Designing a minibinder against a RelE-family toxin

The site on this RelE-family toxin from Campylobacterales poses a problem of mixed chemistry. Two helices and a stretch of strand present hydrophobic side chains among lysines and glutamates, so a binder has to cover greasy surface while living beside both kinds of charge. All structures and binding effects here are computed, not measured.

Target sequence: MSYEVNVVDEFKKDVKKLFKKYKSIKGDILELIEVLEEDYSVGIHLGNDLYKIRVKNSDVGGKSGGYRVIYYTKLSNNSVYLLTIYSKTQKENIDVKILQPIIDKLNKVVDGEG

Starting binder, 75 residues: MRKELKKKIEFYKKVFSELPNSPGMLFINILMEKLEEAEKEGEEKIEEVEKELEELLSNKQFQKQFEKALKKKKQ

Here is the predicted structure of the unmutated complex.
């Protein structure tokens, strides 16, 4: 167990919305966490310590479905932060600039506490 | 029993309030919402929530997160 995985408020809100449609989302997220705890770099690096990874959606058949998760790595703390999750059918792309306030807030709390 | 199941989920939620950013808190809140829906739908759905809780409680990362939250609560 090399990395601690945490979830931010925006990710929690996203999960609550997706759960209304996809009742198996808990299991799909558990699998993701297990993967990221072993190797944070399995996703696509977006720059600025951000990564994107595709996660299977067990409630949808076929390979074209799934979730996308954007996560932030803070290696000084051996931590990974899940920032947002969306289904592929909800959004084509996310502008990573909208994630910056979330990252800034997270770093203020983490760095201020030591 | 649905009353006992609800009390059990509420217990974990109270302990996990010490670690609001833990995935454990997220998963407990999902199960609370599933239980609220299941209470309107019937016993089969309540049994499904109970099974999901037991699976979560057996997960090693959840157990580790719970122990961390419990230790913090006792401080």

The binder lays its second helix across the site, with help from the preceding loop and helices 3 and 4. Each step makes one or more swaps in the reference, the best design so far.

Step 1. L26V+E33D+L56Y. Binder L26, on helix 2, sits against target V7, F11, K12 and V15; binder E33 touches target F19, and L56 has no steady partner. The predicted effect on binding is a large reduction. No reliable pose emerges. Shortening two contact residues may loosen the fit, though the three swaps cannot be separated.

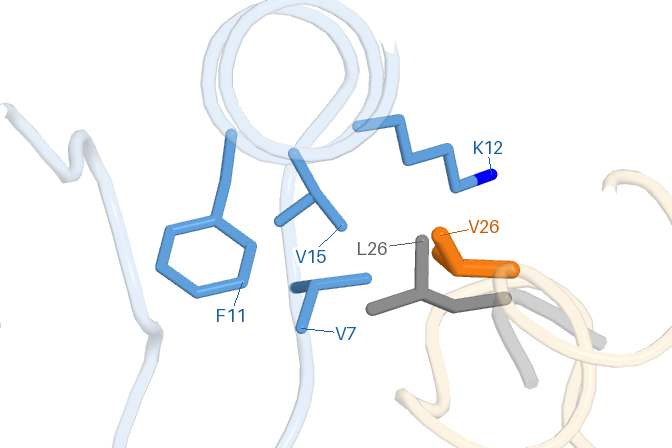
L26V beside target V7, F11, K12 and V15, with the old side chain gray, the new one orange and target residues blue. The close-ups each come from a single predicted structure, whose polar contacts are dashed; the text counts only contacts that most of the models share.

Step 2. E52Q. Binder E52, on helix 3, rests against target K26. With glutamine installed, the design is predicted to be a better binder, and it becomes the reference. Q52 hydrogen-bonds to target K26 and reaches target F19; a neutral amide probably suits that ring's neighborhood better than a carboxylate. The pose also shifts: binder I30 and E33 engage target K16 and binder N21 meets target N6, while the loop's hydrogen bonds to target K12 and binder P23's contact with target V5 disappear.

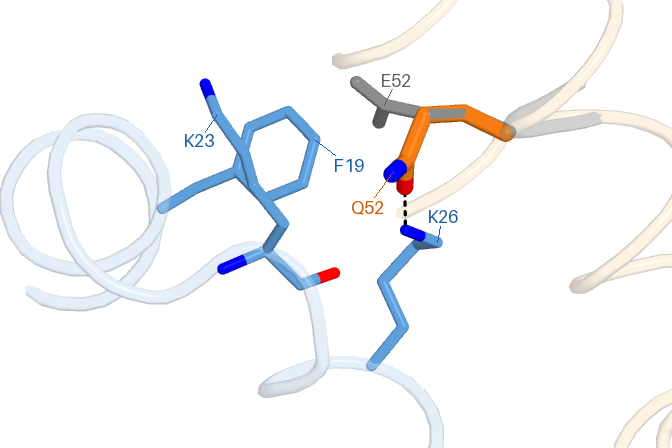
E52Q with target F19, K23 and K26, the old binder laid onto the new pose.

Step 3. Q61E. Binder Q61, on helix 4, now lies against target L30 and E34. Predicted affinity falls steeply, and the binder finds no dependable placement. In this background, an added negative charge may sit badly near target E34 and E37.

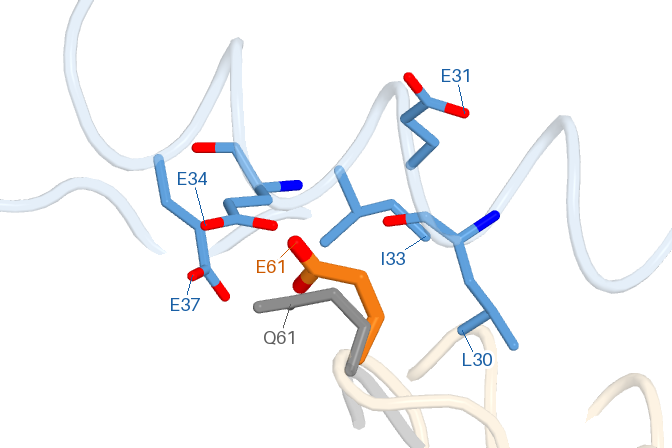
Q61E overlaid on the earlier pose, with target L30, E31, I33, E34 and E37.

Step 4. N59H+K60P+Q61E. Binder N59, in the loop before helix 4, shares target L30 with Q61, while K60 has no steady contact. The combination is predicted to reduce binding greatly. The pose moves, leaving H59 grazing target K97 and E61 against target I98, away from their former partners. Proline may reshape the start of helix 4, but its effect is not isolated.

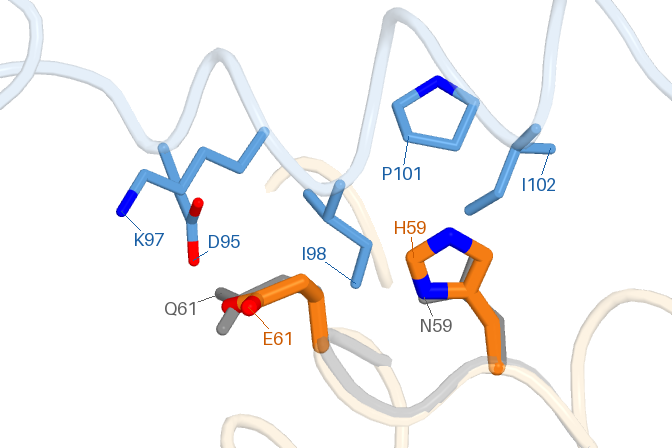
N59H and Q61E near target K97 and I98, the old binder laid onto the new pose.

Step 5. Q61Y. This replaces the binder glutamine on target L30 and E34 with an aromatic ring. The result is an inferior binder in the prediction. Y61 covers target L30, I33 and E37, yet the wider reach brings no benefit, and the contacts do not say why.

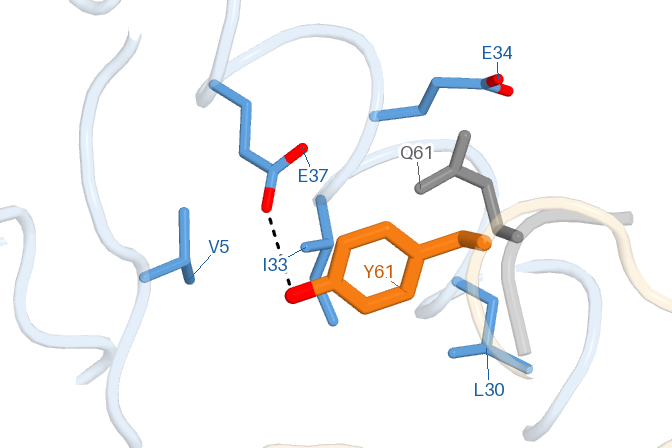
Q61Y with target V5, L30, I33, E34 and E37.

Step 6. N59D+E67K+K73L. Of these binder residues, only N59 steadily touches the target, at L30. Computed affinity drops sharply. D59 keeps that contact and the two helix 4 positions still make none, so the contacts leave the loss unexplained.

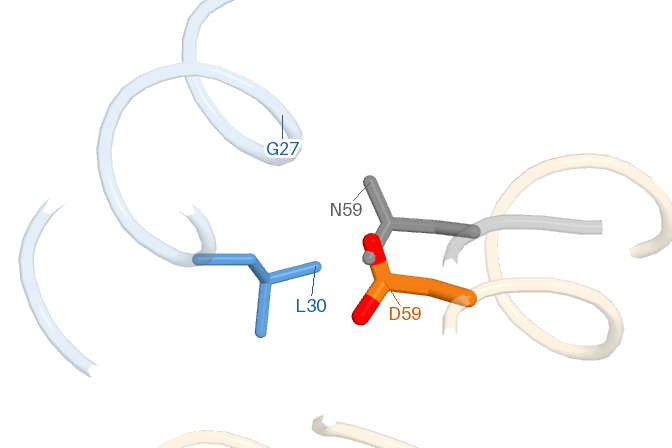
N59D beside target G27 and L30.

Step 7. L19K. Binder L19, in the loop before helix 2, only brushes target E4. The swap is predicted to weaken binding severely. K19 does form a salt bridge with target E4, and binder P23 regains target V5. Perhaps the leucine supports the binder's own loop, which an exposed ion pair cannot make up for.

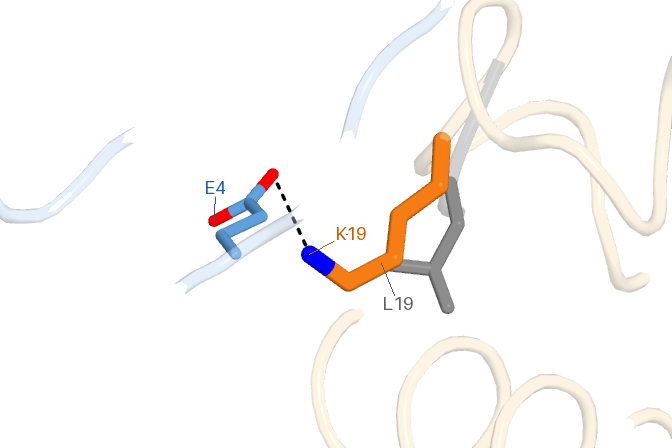
L19K beside target E4.

Step 8. L26W+F27T+Q52Y. Binder L26 contacts target F11, K12 and V15; binder F27 covers target K26, I29 and L30; binder Q52 joins target F19 and K26. With these swaps, we expect a much poorer binder. There is no convincing pose. Tryptophan may crowd its patch, threonine underfill the next, and tyrosine forfeit the amide's hydrogen bond.

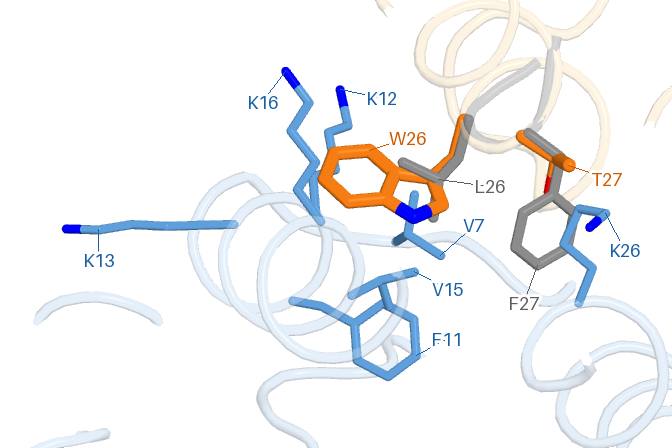
L26W and F27T overlaid on the earlier pose, with target V7, F11, K12, V15 and K26.

Step 9. Q65R. Binder Q65, on helix 4, lightly touches target L30 and I33. Predicted affinity declines heavily. R65 makes a salt bridge with target E37, but placing a bulky charge beside that hydrophobic pair may cost more than the bridge returns.

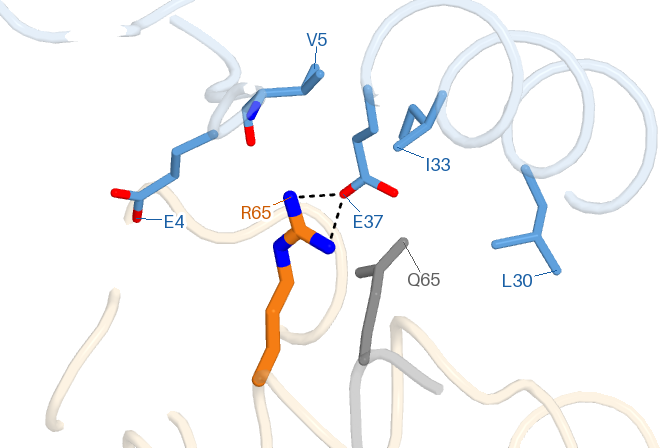
Q65R with target E4, V5, L30, I33 and E37.

Step 10. E36K+L53F+Q61E. Binder E36 and L53, on helices 2 and 3, have no steady target partners; Q61 lies on target L30 and E34. The modelled effect is a large loss of binding, with no reliable pose. Q61E alone does the same, so we learn little about its companions.

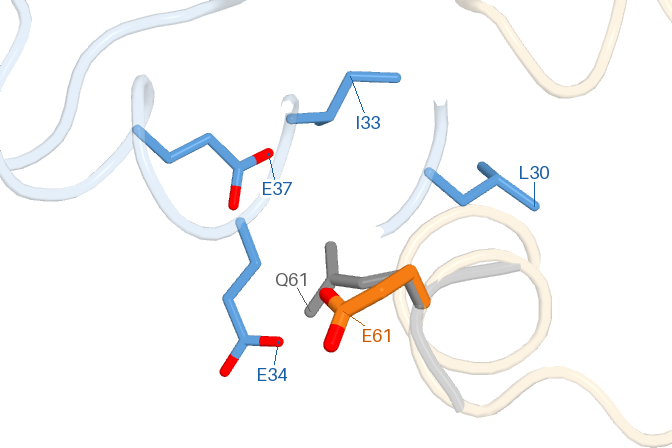
Q61E overlaid on the earlier pose, with target L30, I33, E34 and E37.

Step 11. N21D+I30N+Q61F. Binder N21 touches target N6 and hydrogen-bonds, backbone to backbone, with target V7. Binder I30 lies on target K16 and F19, and Q61 on target L30 and E34. This variant is predicted to be a far inferior binder and cannot be placed confidently. A polar asparagine against target F19 is one suspect among three.

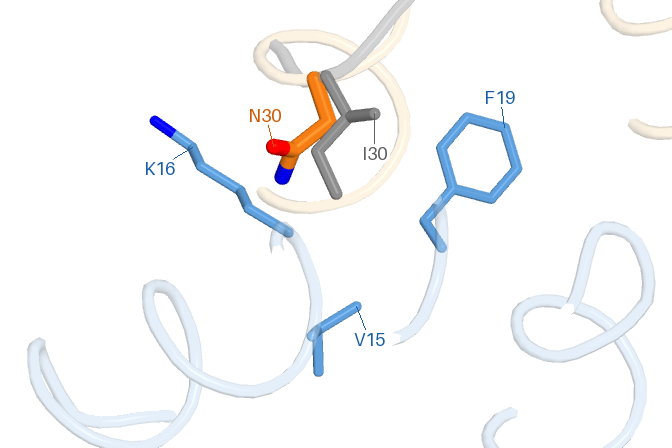
I30N overlaid on the earlier pose, with target V15, K16 and F19.

Step 12. E33R. Binder E33, on helix 2, forms a salt bridge with target K16. Predicted affinity falls. R33 puts a positive charge close to that lysine, so attraction probably gives way to repulsion.

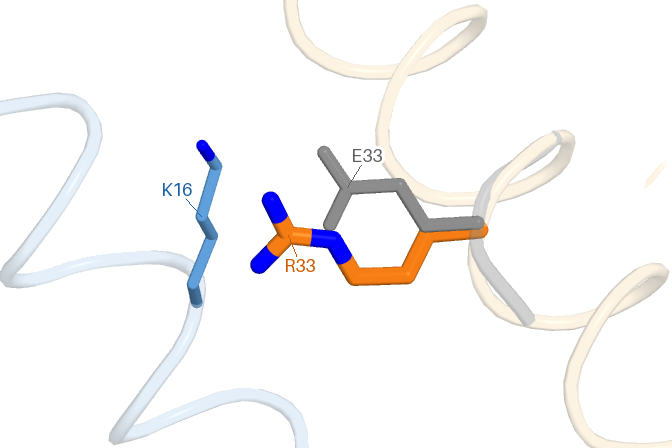
E33R beside target K16.

Step 13. L56M. Binder L56, on helix 3, rests on target K26 in the current pose. The swap is computed to cut binding drastically, and no trustworthy pose remains. Methionine is also hydrophobic, so leucine's branched shape may matter, either against the lysine or within the binder.

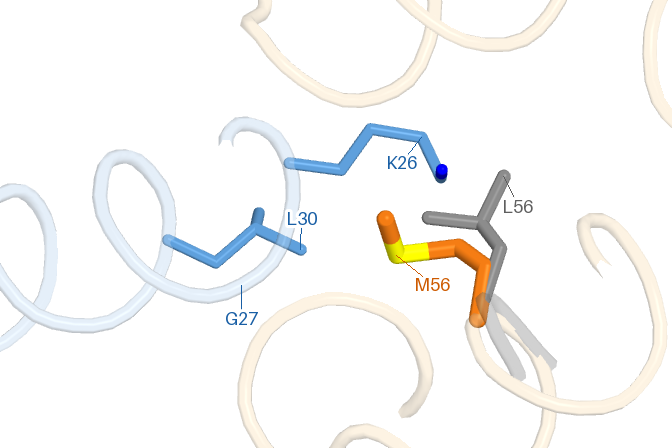
L56M overlaid on the earlier pose, with target K26, G27 and L30.

Step 14. N21G+F27V+E33L. Binder N21 sits at target N6 and V7, binder F27 covers target K26, I29 and L30, and binder E33 pairs with target K16. Together the swaps give a much weaker predicted binder, without a settled pose. A floppier loop, a missing ring and a lost charge could each contribute.

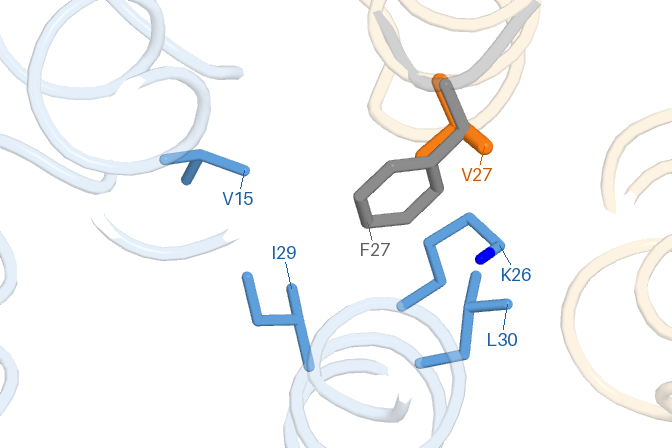
F27V overlaid on the earlier pose, with target V15, K26, I29 and L30.

Step 15. Q65E. We return to the binder glutamine skimming target L30 and I33. Expected affinity plunges, and the placement becomes uncertain. Since arginine also fares badly, this position may prefer a neutral side chain to either charge.

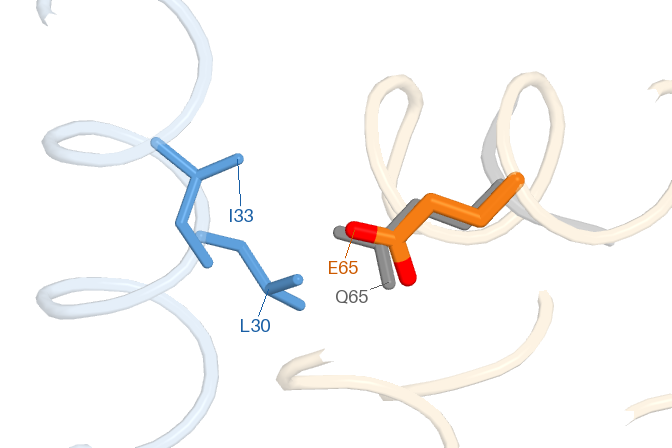
Q65E overlaid on the earlier pose, with target L30 and I33.

Step 16. F11Y+Q52L+Q61K. Binder F11, on helix 1, has no steady target contact; Q52 engages target F19 and K26, and Q61 target L30 and E34. The predicted effect is a major reduction in binding, with no dependable pose. Leucine cannot make the side-chain hydrogen bond to target K26, though the other swaps may share the blame.

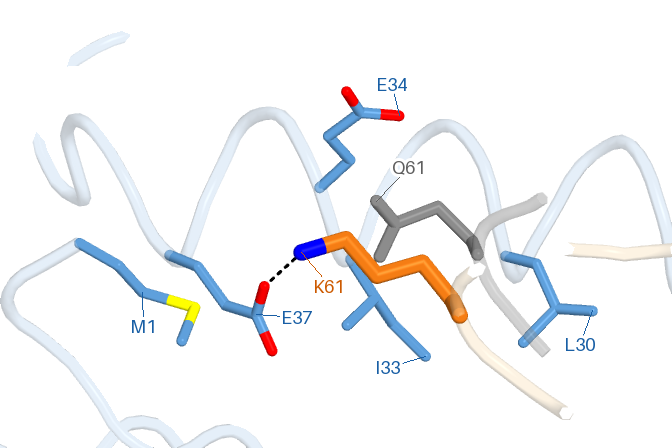
Q61K with target M1, L30, I33, E34 and E37.

Step 17. L26V. The binder leucine against target F11, K12 and V15 now changes alone. With valine there, the design is predicted to be a far poorer binder and has no convincing pose. Valine is shorter and less comfortable in a helix, so it probably cannot fill this patch. This swap might be enough to explain step 1.

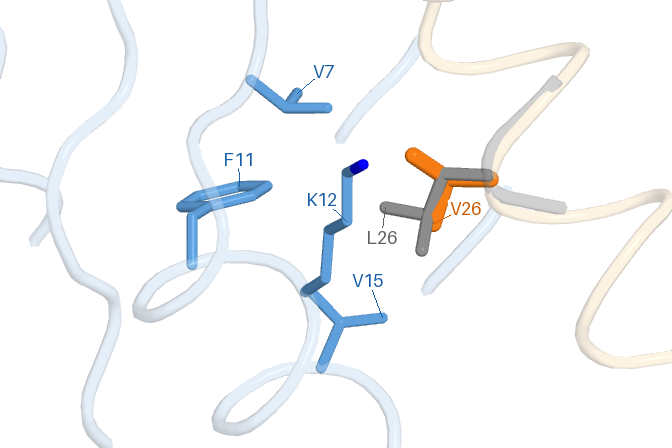
L26V overlaid on the earlier pose, with target V7, F11, K12 and V15.

Step 18. S22A+L26E+F27N. Binder S22, in the loop, grazes target V5 and V7, while binder L26 and F27 cover the hydrophobic surface from target F11 and V15 to I29 and L30. Modelled affinity collapses, with no reliable placement. Burying a carboxylate and an amide there is likely costly, although neither is tested alone.

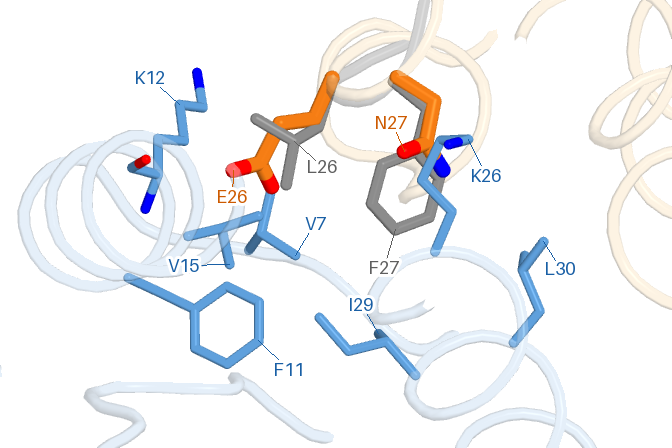
L26E and F27N overlaid on the earlier pose, with target F11, V15, K26, I29 and L30.

Step 19. K34E+N59H+Q61E. Binder K34, on helix 2, lies on target F19 with its charge close to target K23. Binder N59 and Q61 touch target L30, and Q61 also target E34. The combination is predicted to improve binding and becomes the reference. Binder E34 keeps target F19 without the lysine-lysine repulsion, and H59 stays on target L30. Binder E61 covers target L30 and I33, though uncomfortably near target E37. Binder Q52 gains a hydrogen bond to the backbone of target K23, while binder N21 leaves target N6. Relief near target K23 is a plausible reason, but no swap can take sole credit. Given step 3, E61 evidently depends on its company.

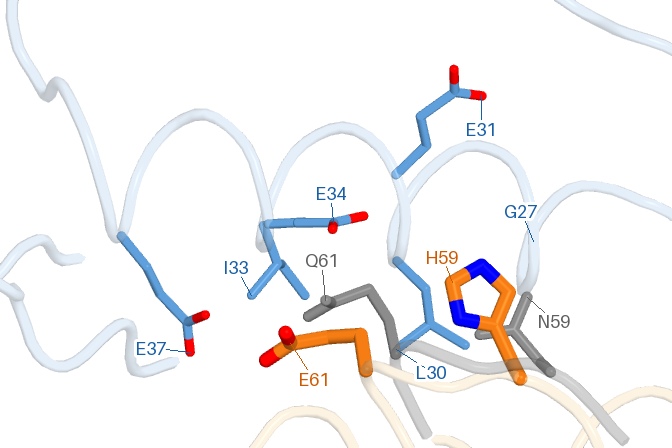
N59H and Q61E with target G27, L30, E31, I33, E34 and E37.

The best design is the one from step 19, carrying K34E+E52Q+N59H+Q61E. It is predicted to bind far better than the start, with a confidently modelled interface.

Final binder: MRKELKKKIEFYKKVFSELPNSPGMLFINILMEELEEAEKEGEEKIEEVEKQLEELLSHKEFQKQFEKALKKKKQ

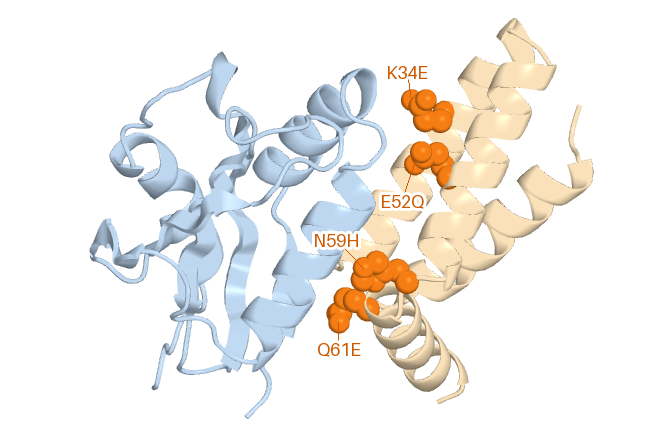
The final complex, target pale blue and binder pale orange, with side chains that differ from the start as orange spheres.

The predictions favor a hydrophobic center on binder helix 2: leucine at 26 against target V7, F11, K12 and V15, phenylalanine at 27 over target K26, I29 and L30, and isoleucine at 30 on target K16 and F19. The evidence is most direct for L26, since the other two change only in combinations. Alongside, binder P23 covers target V7 and I33, and the backbone of binder N21 pairs with target V7. On helix 3, the favored residues are a neutral amide at 52, reaching target F19, K23 and K26, and leucine at 56.

Around that center, the predictions favor acids toward the target's lysines, with binder E33 and E37 bridging to target K16 and K20. Binder K60, K64 and K68 in turn meet target E34, E37 and E4. The binder's E34, H59 and E61 are supported only as a set.

The predictions argue against shrinking the central side chains or making them polar, a positive charge facing target K16, and tyrosine or an unaccompanied glutamate at binder 61. They also disfavor lysine at binder 19 and either charge at 65, where even a new salt bridge comes with weaker predicted binding.